# Designing a minibinder for an iridovirus Holliday junction resolvase

The target is the Holliday junction resolvase from Iridoviridae.

Target sequence: MIASFDIGEKNFAYCIGDENEKIYKICYHDVMKKKTQTVVESCQILTEILMDDKMLDECKSIIIEQQMKCNTRAQRVSQHVWSFFHLKFYHQKDVVIKFIPSHFKTQYFLGKNKLDNKQRKVWSIQKVTTEIPIGEELLSQINGLKKKDDVCDTVLQLIAYVNKKKT

Starting minibinder: MSQEEMVEAIARILEKHAEEVLEKAKGKDLSEALNEEFMGPGLEEAKKLGAKGNDEAMVVMLNAVAIVKERMDKRAKAKEKS

Predicted starting complex, target first:
Amino acid sequence: MIASFDIGEKNFAYCIGDENEKIYKICYHDVMKKKTQTVVESCQILTEILMDDKMLDECKSIIIEQQMKCNTRAQRVSQHVWSFFHLKFYHQKDVVIKFIPSHFKTQYFLGKNKLDNKQRKVWSIQKVTTEIPIGEELLSQINGLKKKDDVCDTVLQLIAYVNKKKT
Amino acid sequence: MSQEEMVEAIARILEKHAEEVLEKAKGKDLSEALNEEFMGPGLEEAKKLGAKGNDEAMVVMLNAVAIVKERMDKRAKAKEKS
Repeated sequence: MIASFDIGEKNFAYCIGDENEKIYKICYHDVMKKKTQTVVESCQILTEILMDDKMLDECKSIIIEQQMKCNTRAQRVSQHVWSFFHLKFYHQKDVVIKFIPSHFKTQYFLGKNKLDNKQRKVWSIQKVTTEIPIGEELLSQINGLKKKDDVCDTVLQLIAYVNKKKT
Repeated sequence: MSQEEMVEAIARILEKHAEEVLEKAKGKDLSEALNEEFMGPGLEEAKKLGAKGNDEAMVVMLNAVAIVKERMDKRAKAKEKS
């Protein structure tokens, strides 16, 4: 199985799927419990979230969207998530943990076609909810979120990753 | 037909509905309202005009919506000056 992450404190999103592009789980968390929350506190909460998800135990690939260098909080949180899985799978040499460039999924699906940031959010949501056979339960979960684009991006990242490996 | 020509063709179709959609939106963004009402028909029209698959059709549709919003914004500004 593959776990695909979009790192954010307010918008922490991931999905779990397989190499046949089947999606088993989507997850969305607002990790910011207070405005003065330190990055260390966010990482502690994320550790609990990740430890509680036993489906992650079966993953052989962990892919994490690379954060902008200027976003120092997201950089620290994403490195914490990487380190969590590095320690979790320390004795499993067949497990891969990778940072994926933010443009990877759009380059795969859209090629040279350009969308602005607002258009890309619409595209991501439309593509996952109408074109990807995600199933009724997961579709219902996505449609229940106030902010759908982060989870949808993790699904498209997983699909792009699986298809790029086959070439 | 070029992608630019597809975008313009669909923009002209959407523009015919833009004032009605704007009035029904009641403060909702025009682009959001056009996407909600016309995404399905717009994707089908883009494919009929030559868009290669759903991803290009969606690029065409989203850019057509952006053009209509820009045109309607210009019309609204022109009316305020008069």

Every structure and binding effect described here is a computer prediction, not a measurement.

## Helix 3 and the start of helix 1

What does L62Y, in the binder's helix 3, do to the starting design?

Prediction: It is far inferior by the score. L62 nestles among the target's L115, Q119, V122 and W123 and makes a backbone hydrogen bond with Q119. With tyrosine, no reliable binding arrangement emerges, perhaps because the ring is too bulky for this largely nonpolar site.

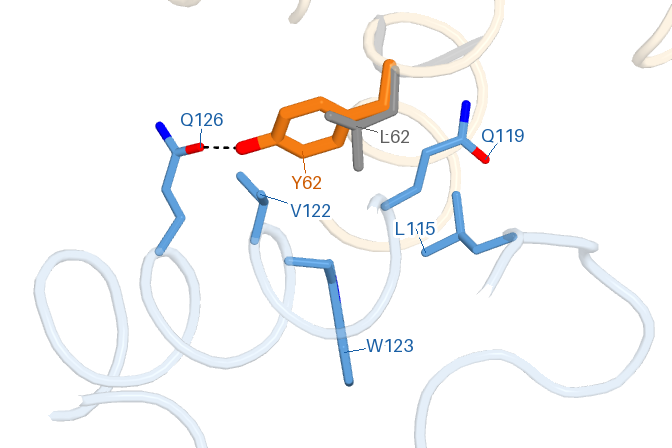
L62Y beside the target's L115, Q119, V122, W123 and Q126, with the old side chain gray, the new one orange and target residues blue. Here and below, any dashes link polar atoms that lie close in one sampled model; some don't hold up in repeat predictions, and the text doesn't count them.

How does N63K, one position further along, compare?

Prediction: It comes out ahead and becomes the parent. N63 hydrogen-bonds to the target's Q119, whereas K63 only grazes K114 and Q119. The binder's D55 also loses its hydrogen bond to the target's W123, so the contacts do not explain the gain.

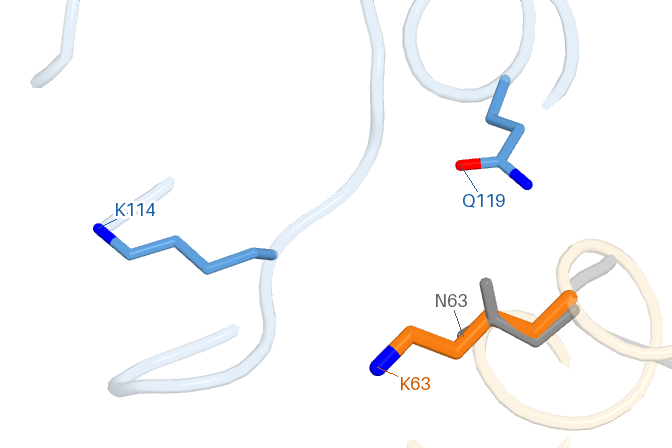
N63K with the target's K114 and Q119.

What happens with Q3E, near the start of helix 1?

Prediction: The modelled interface deteriorates. Q3 hydrogen-bonds to N113 in a target loop, but E3 hardly reaches it, and the binder's L62 loses contact with the target's L115. Glutamate keeps glutamine's shape while adding a charge and giving up a hydrogen-bond donor, which may suit this spot poorly.

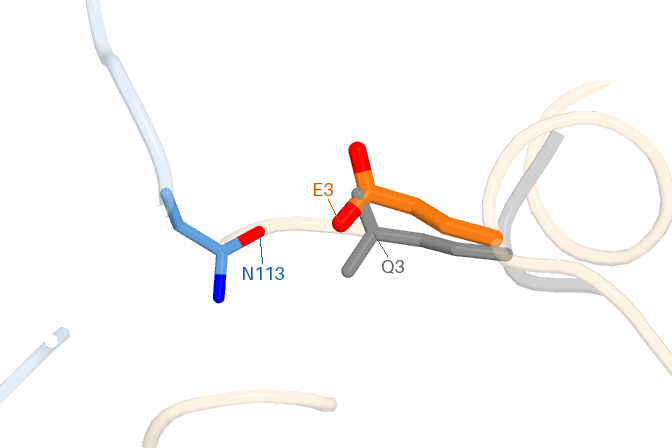
Q3E with the target's N113.

What is the effect of V59L in helix 3?

Prediction: It is expected to destabilize the complex greatly. V59 rests against the target's N113 and L115, and leucine reaches L110 as well. However, the binder's Q3 loses its hydrogen bond to N113, and its L62 stops packing against the target's Q119. The longer side chain may wedge neighbouring contacts apart.

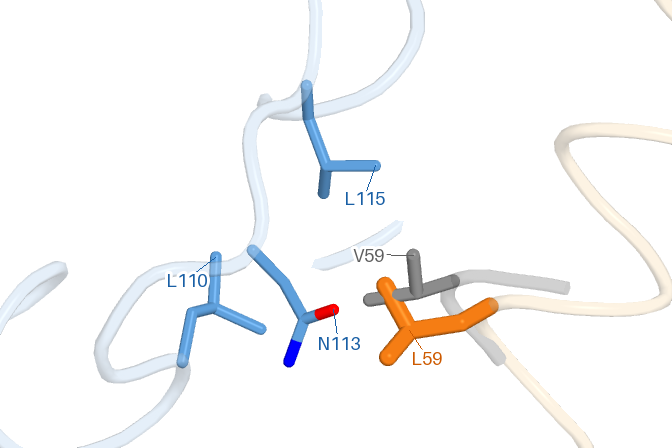
V59L with the target's L110, N113 and L115.

How does a design combining Q3Y, M58I, V59T and L62I fare?

Prediction: It falls far behind the parent. The substitutions replace the hydrogen-bonding Q3 and the helix 3 side chains that cover the target's L115, W123 and Q126, and the binder has no dependable placement. Isoleucine and threonine branch close to the backbone, which helices tolerate less well, but no single substitution can be blamed.

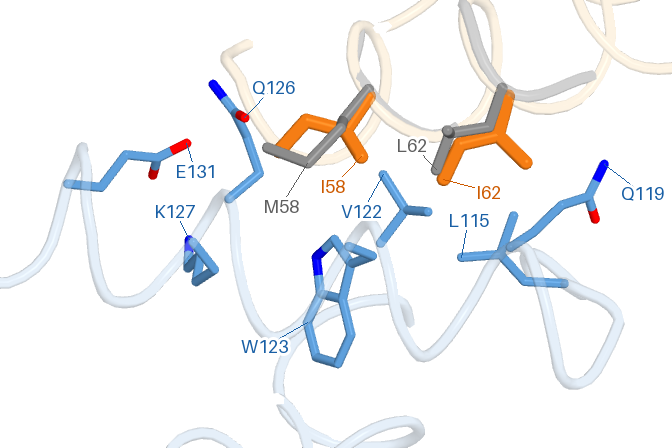
L62I and M58I laid onto the parent's pose, with the target's L115, Q119, V122, W123, Q126, K127 and E131.

## Helix 2 and the length of helix 3

What follows from M39Y, in the binder's helix 2?

Prediction: The modelled interface deteriorates sharply. M39 lies against the target's Q126. Tyrosine keeps that contact, leans on T130 and hydrogen-bonds to T130 and E131. Meanwhile, the salt bridge from the binder's D29 to the target's K118 disappears, as do the binder L62's packing and backbone hydrogen bond with Q119. Reaching new partners seems to cost more valuable contacts elsewhere.

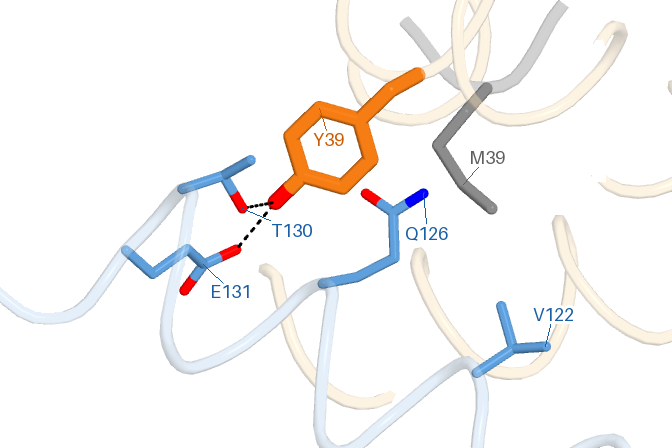
M39Y with the target's V122, Q126, T130 and E131.

What does D55E, early in helix 3, change?

Prediction: It is about level by the score, and the parent stays. D55 forms a salt bridge with the target's K127 while sitting near the like-charged E131. Glutamate keeps both features, adds packing against K127 and hydrogen-bonds to W123. Either acid appears to serve, and the extra contacts bring no clear benefit.

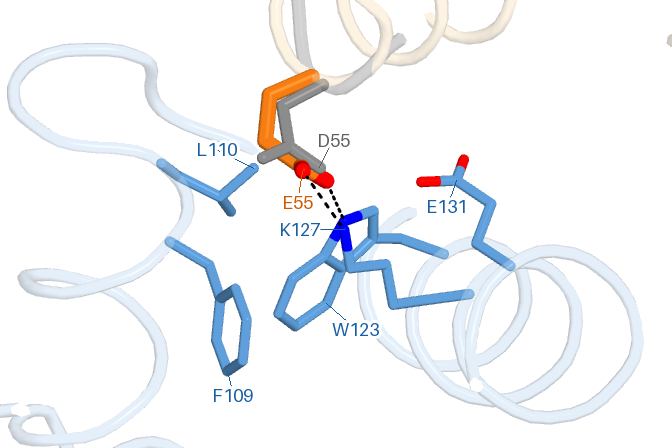
D55E with the target's F109, L110, W123, K127 and E131.

Where do M39L, D55M, V59L and L62V together leave the design?

Prediction: It is far inferior by the score, with no trustworthy model of the complex. Methionine cannot form D55's salt bridge with the target's K127, and valine offers less than L62 to the surface around V122 and W123. V59L is already costly alone, but each substitution's share here is unknown.

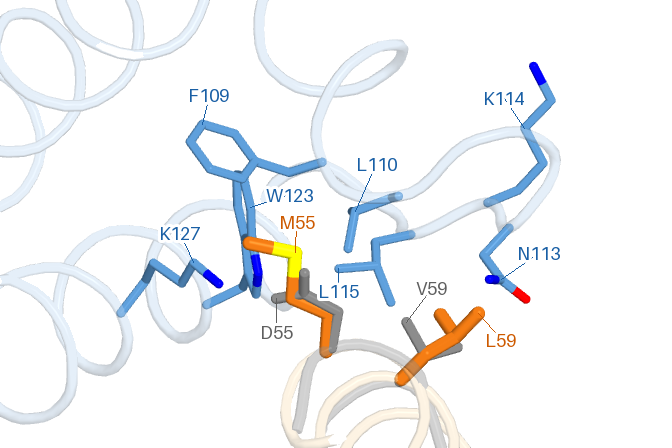
D55M and V59L laid onto the parent's pose, with the target's F109, L110, N113, K114, L115, W123 and K127.

And what of M39H, N54H, M58L and L62Y in one design?

Prediction: The set is expected to destabilize the complex severely. In the parent, M39 and M58 meet the target's Q126, N54 lies against its E131, and L62 sits by its W123. The variant has no convincing placement. L62Y alone has that effect on the starting design, so this says little about the other substitutions.

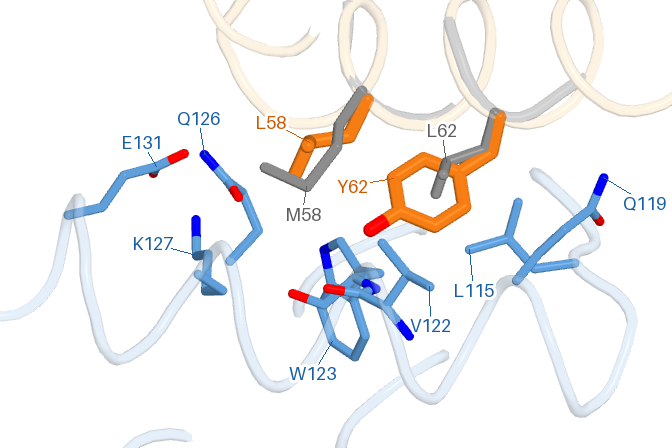
L62Y and M58L laid onto the parent's pose, with the target's L115, Q119, V122, W123, Q126, K127 and E131.

How does K63S in helix 3 affect the parent?

Prediction: The design comes out behind. K63 brushes the target's K114 and Q119, while serine brushes only Q119, although the binder's D55 regains its hydrogen bond to the target's W123. Since lysine outperforms both serine and asparagine, its longer reach or its greater preference for helices may matter.

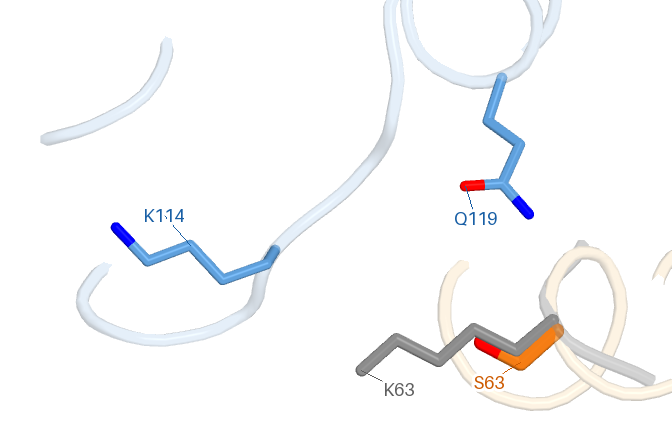
K63S with the target's K114 and Q119.

What is the outcome of L62E, next door?

Prediction: It is far inferior by the score. Leucine's fit against the target's L115, Q119, V122 and W123 gives way to a complex that cannot be modelled with confidence. Burying a carboxylate among mostly nonpolar groups would strip away its water with little compensation, a likely cause.

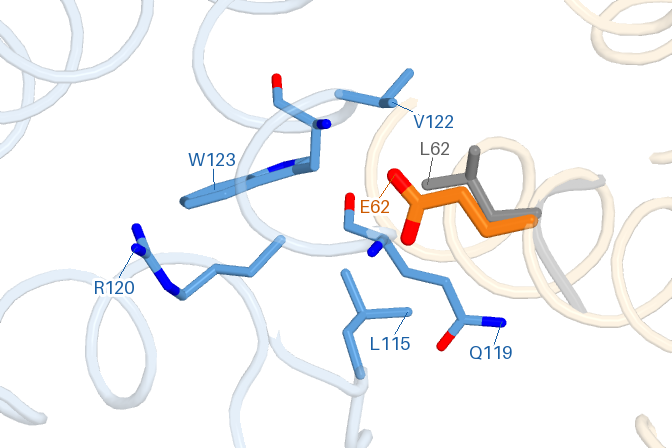
L62E laid onto the parent's pose, with the target's L115, Q119, R120, V122 and W123.

How does the design respond to D55I in helix 3?

Prediction: The complex is expected to be much less stable, and the binder's position becomes uncertain. Isoleucine removes the negative charge near the target's E131, but it also cannot pair with K127. Given that glutamate is tolerated, the salt bridge probably matters more than the nearby repulsion.

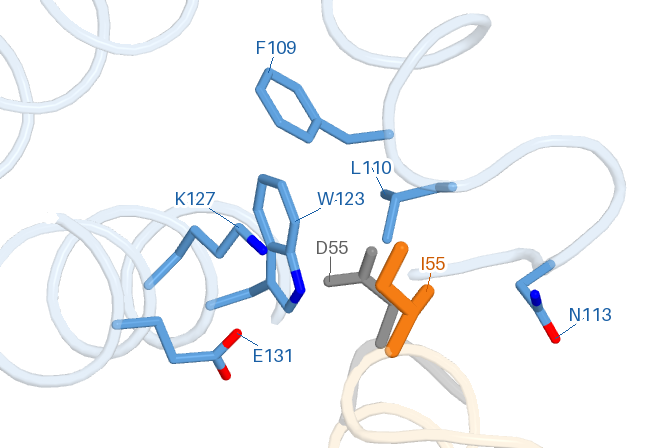
D55I with the target's F109, L110, N113, W123, K127 and E131.

## The central patch and its surroundings

What does N35G do in helix 2?

Prediction: It comes out behind the parent. N35 makes only glancing contact with the target's V122, and glycine has no lasting contact at all. With so little lost directly, the cost may come from glycine's flexibility loosening the helix.

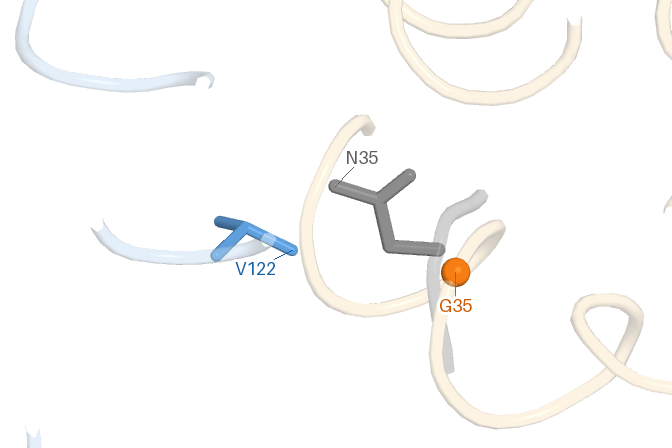
N35G with the target's V122.

How does M58I in helix 3 perform on its own?

Prediction: The modelled interface deteriorates greatly. Methionine and isoleucine both lie against the target's W123 and Q126, so the contact partners do not account for the drop. Possibly the flexible, unbranched methionine follows this surface in a way that the stiffer isoleucine cannot.

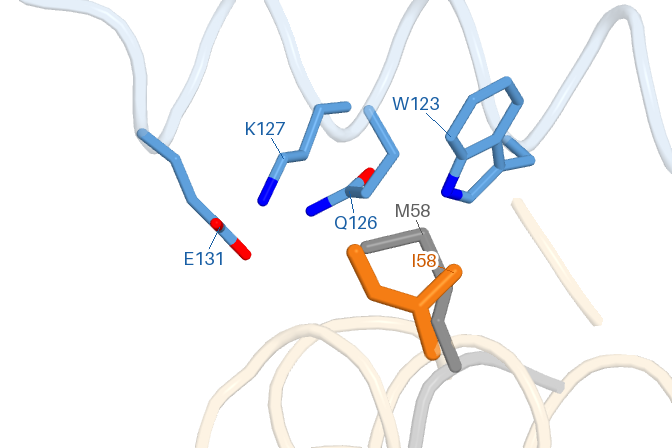
M58I with the target's W123, Q126, K127 and E131.

What difference does Q3V make in helix 1?

Prediction: The design roughly ties with the parent, which is retained. Valine gives up the hydrogen bond to the target's N113 and scarcely touches it. Elsewhere, the binder's D55 gains a hydrogen bond to the target's W123, and its K63 gains one to the backbone of K114. Q3's bond thus looks dispensable, suggesting that Q3E suffers more from its charge than from losing that bond.

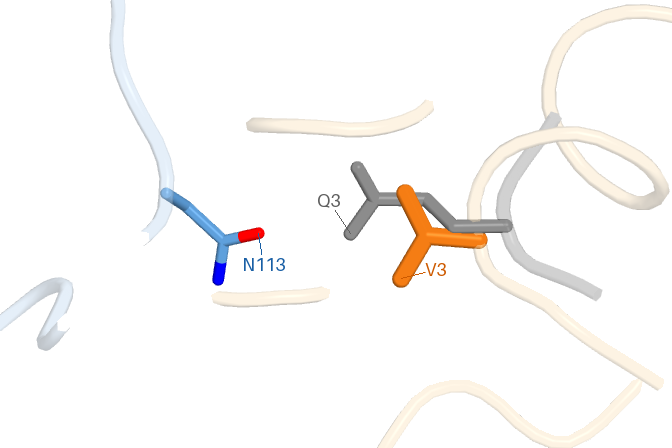
Q3V with the target's N113.

What comes of L62N in helix 3?

Prediction: It lands far behind. Asparagine touches the target's L115 and Q119 and hydrogen-bonds to Q119, but loses leucine's contacts with V122 and W123, and the binder shifts. The binder's M39 moves from the target's Q126 to Q119 and V122, and its N35 gains a hydrogen bond to Q119. The links from binder Q3 to target N113 and binder D29 to target K118 break. Leucine's nonpolar bulk seems to hold the binder in register.

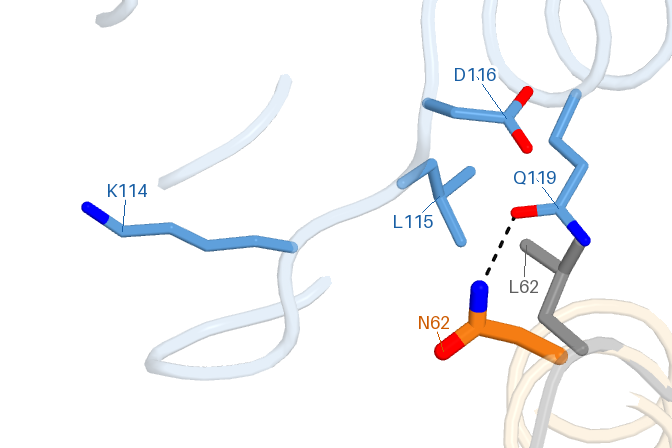
L62N with the old binder laid onto the new pose, beside the target's K114, L115, D116 and Q119.

## Helix 1 and the flanks of helix 3

What effect does V7I have in helix 1?

Prediction: It is superior by the score and becomes the parent. Neither valine nor isoleucine keeps a steady contact with the target, but the binder's K63 gains a hydrogen bond to the backbone of the target's K114. That bond also appears with Q3V without a net gain, so it may not be the cause. The extra carbon might instead improve packing within the binder.

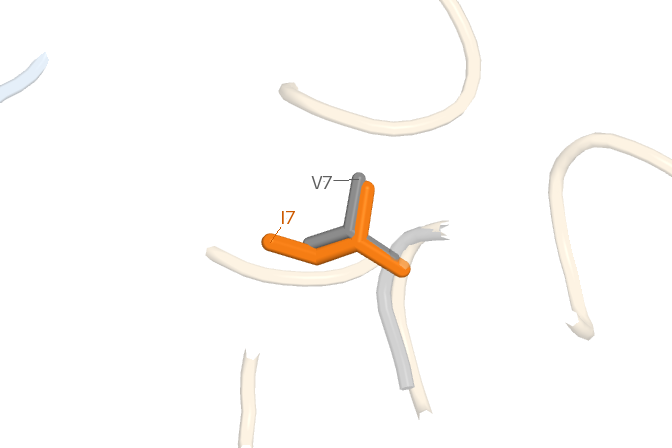
V7I, with no target residue close enough to be drawn.

How do L22K and K24R in helix 1 fare together with E56F and M61Y in helix 3?

Prediction: The modelled interface improves, and all four are kept. None of the old side chains consistently touches the target. Among the new ones only F56 does, resting its ring against the target's N113. That added surface may help, as may changes within the binder, but none of the four can be credited individually.

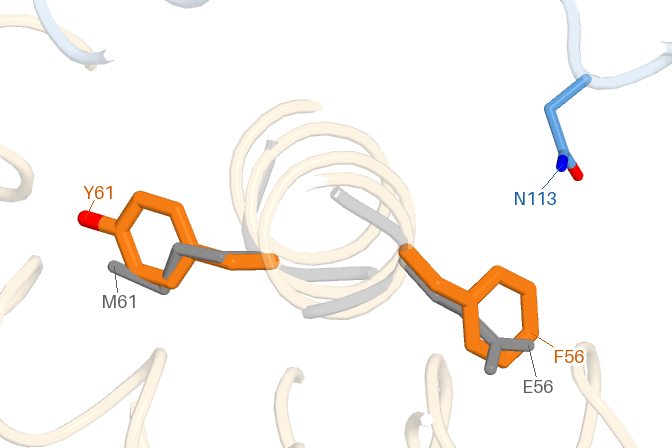
E56F and M61Y with the target's N113.

## What the target wants from a binder

This last design is the best overall, carrying V7I, L22K, K24R, E56F, M61Y and N63K. It is far superior to the starting design by the score, and its interface is predicted with confidence.

Final sequence: MSQEEMIEAIARILEKHAEEVKERAKGKDLSEALNEEFMGPGLEEAKKLGAKGNDFAMVVYLKAVAIVKERMDKRAKAKEKS

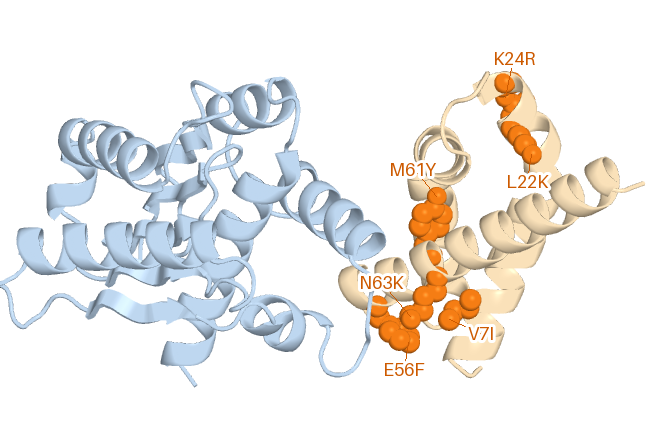
The whole final complex, with the target pale blue, the binder pale orange and side chains that differ from the start as orange spheres.

The predictions favor a closely fitted nonpolar face on the binder's helix 3: leucine at 62 against the target's Q119, V122 and W123, methionine at 58 against W123 and Q126, and a compact valine at 59 against N113 and L115. They also favor an acid at binder position 55, either aspartate or glutamate, to pair with the target's K127.

Around this center, the best model keeps the binder's M39 on the target's Q126, D29 paired with K118, and N54 hydrogen-bonded to E131. Lysine is preferred at binder position 63, where it reaches the backbone of the target's K114, and either glutamine or valine serves at 3. Isoleucine at 7 helps without steady target contact, while F56 is supported only as part of a group.

The predictions argue against aromatic, charged or polar replacements for the binder's L62, and against isoleucine at 55 or 58, leucine at 59, tyrosine at 39, glycine at 35, serine at 63 and glutamate at 3. Above all, they favor preserving the central fit over adding contacts that disturb it.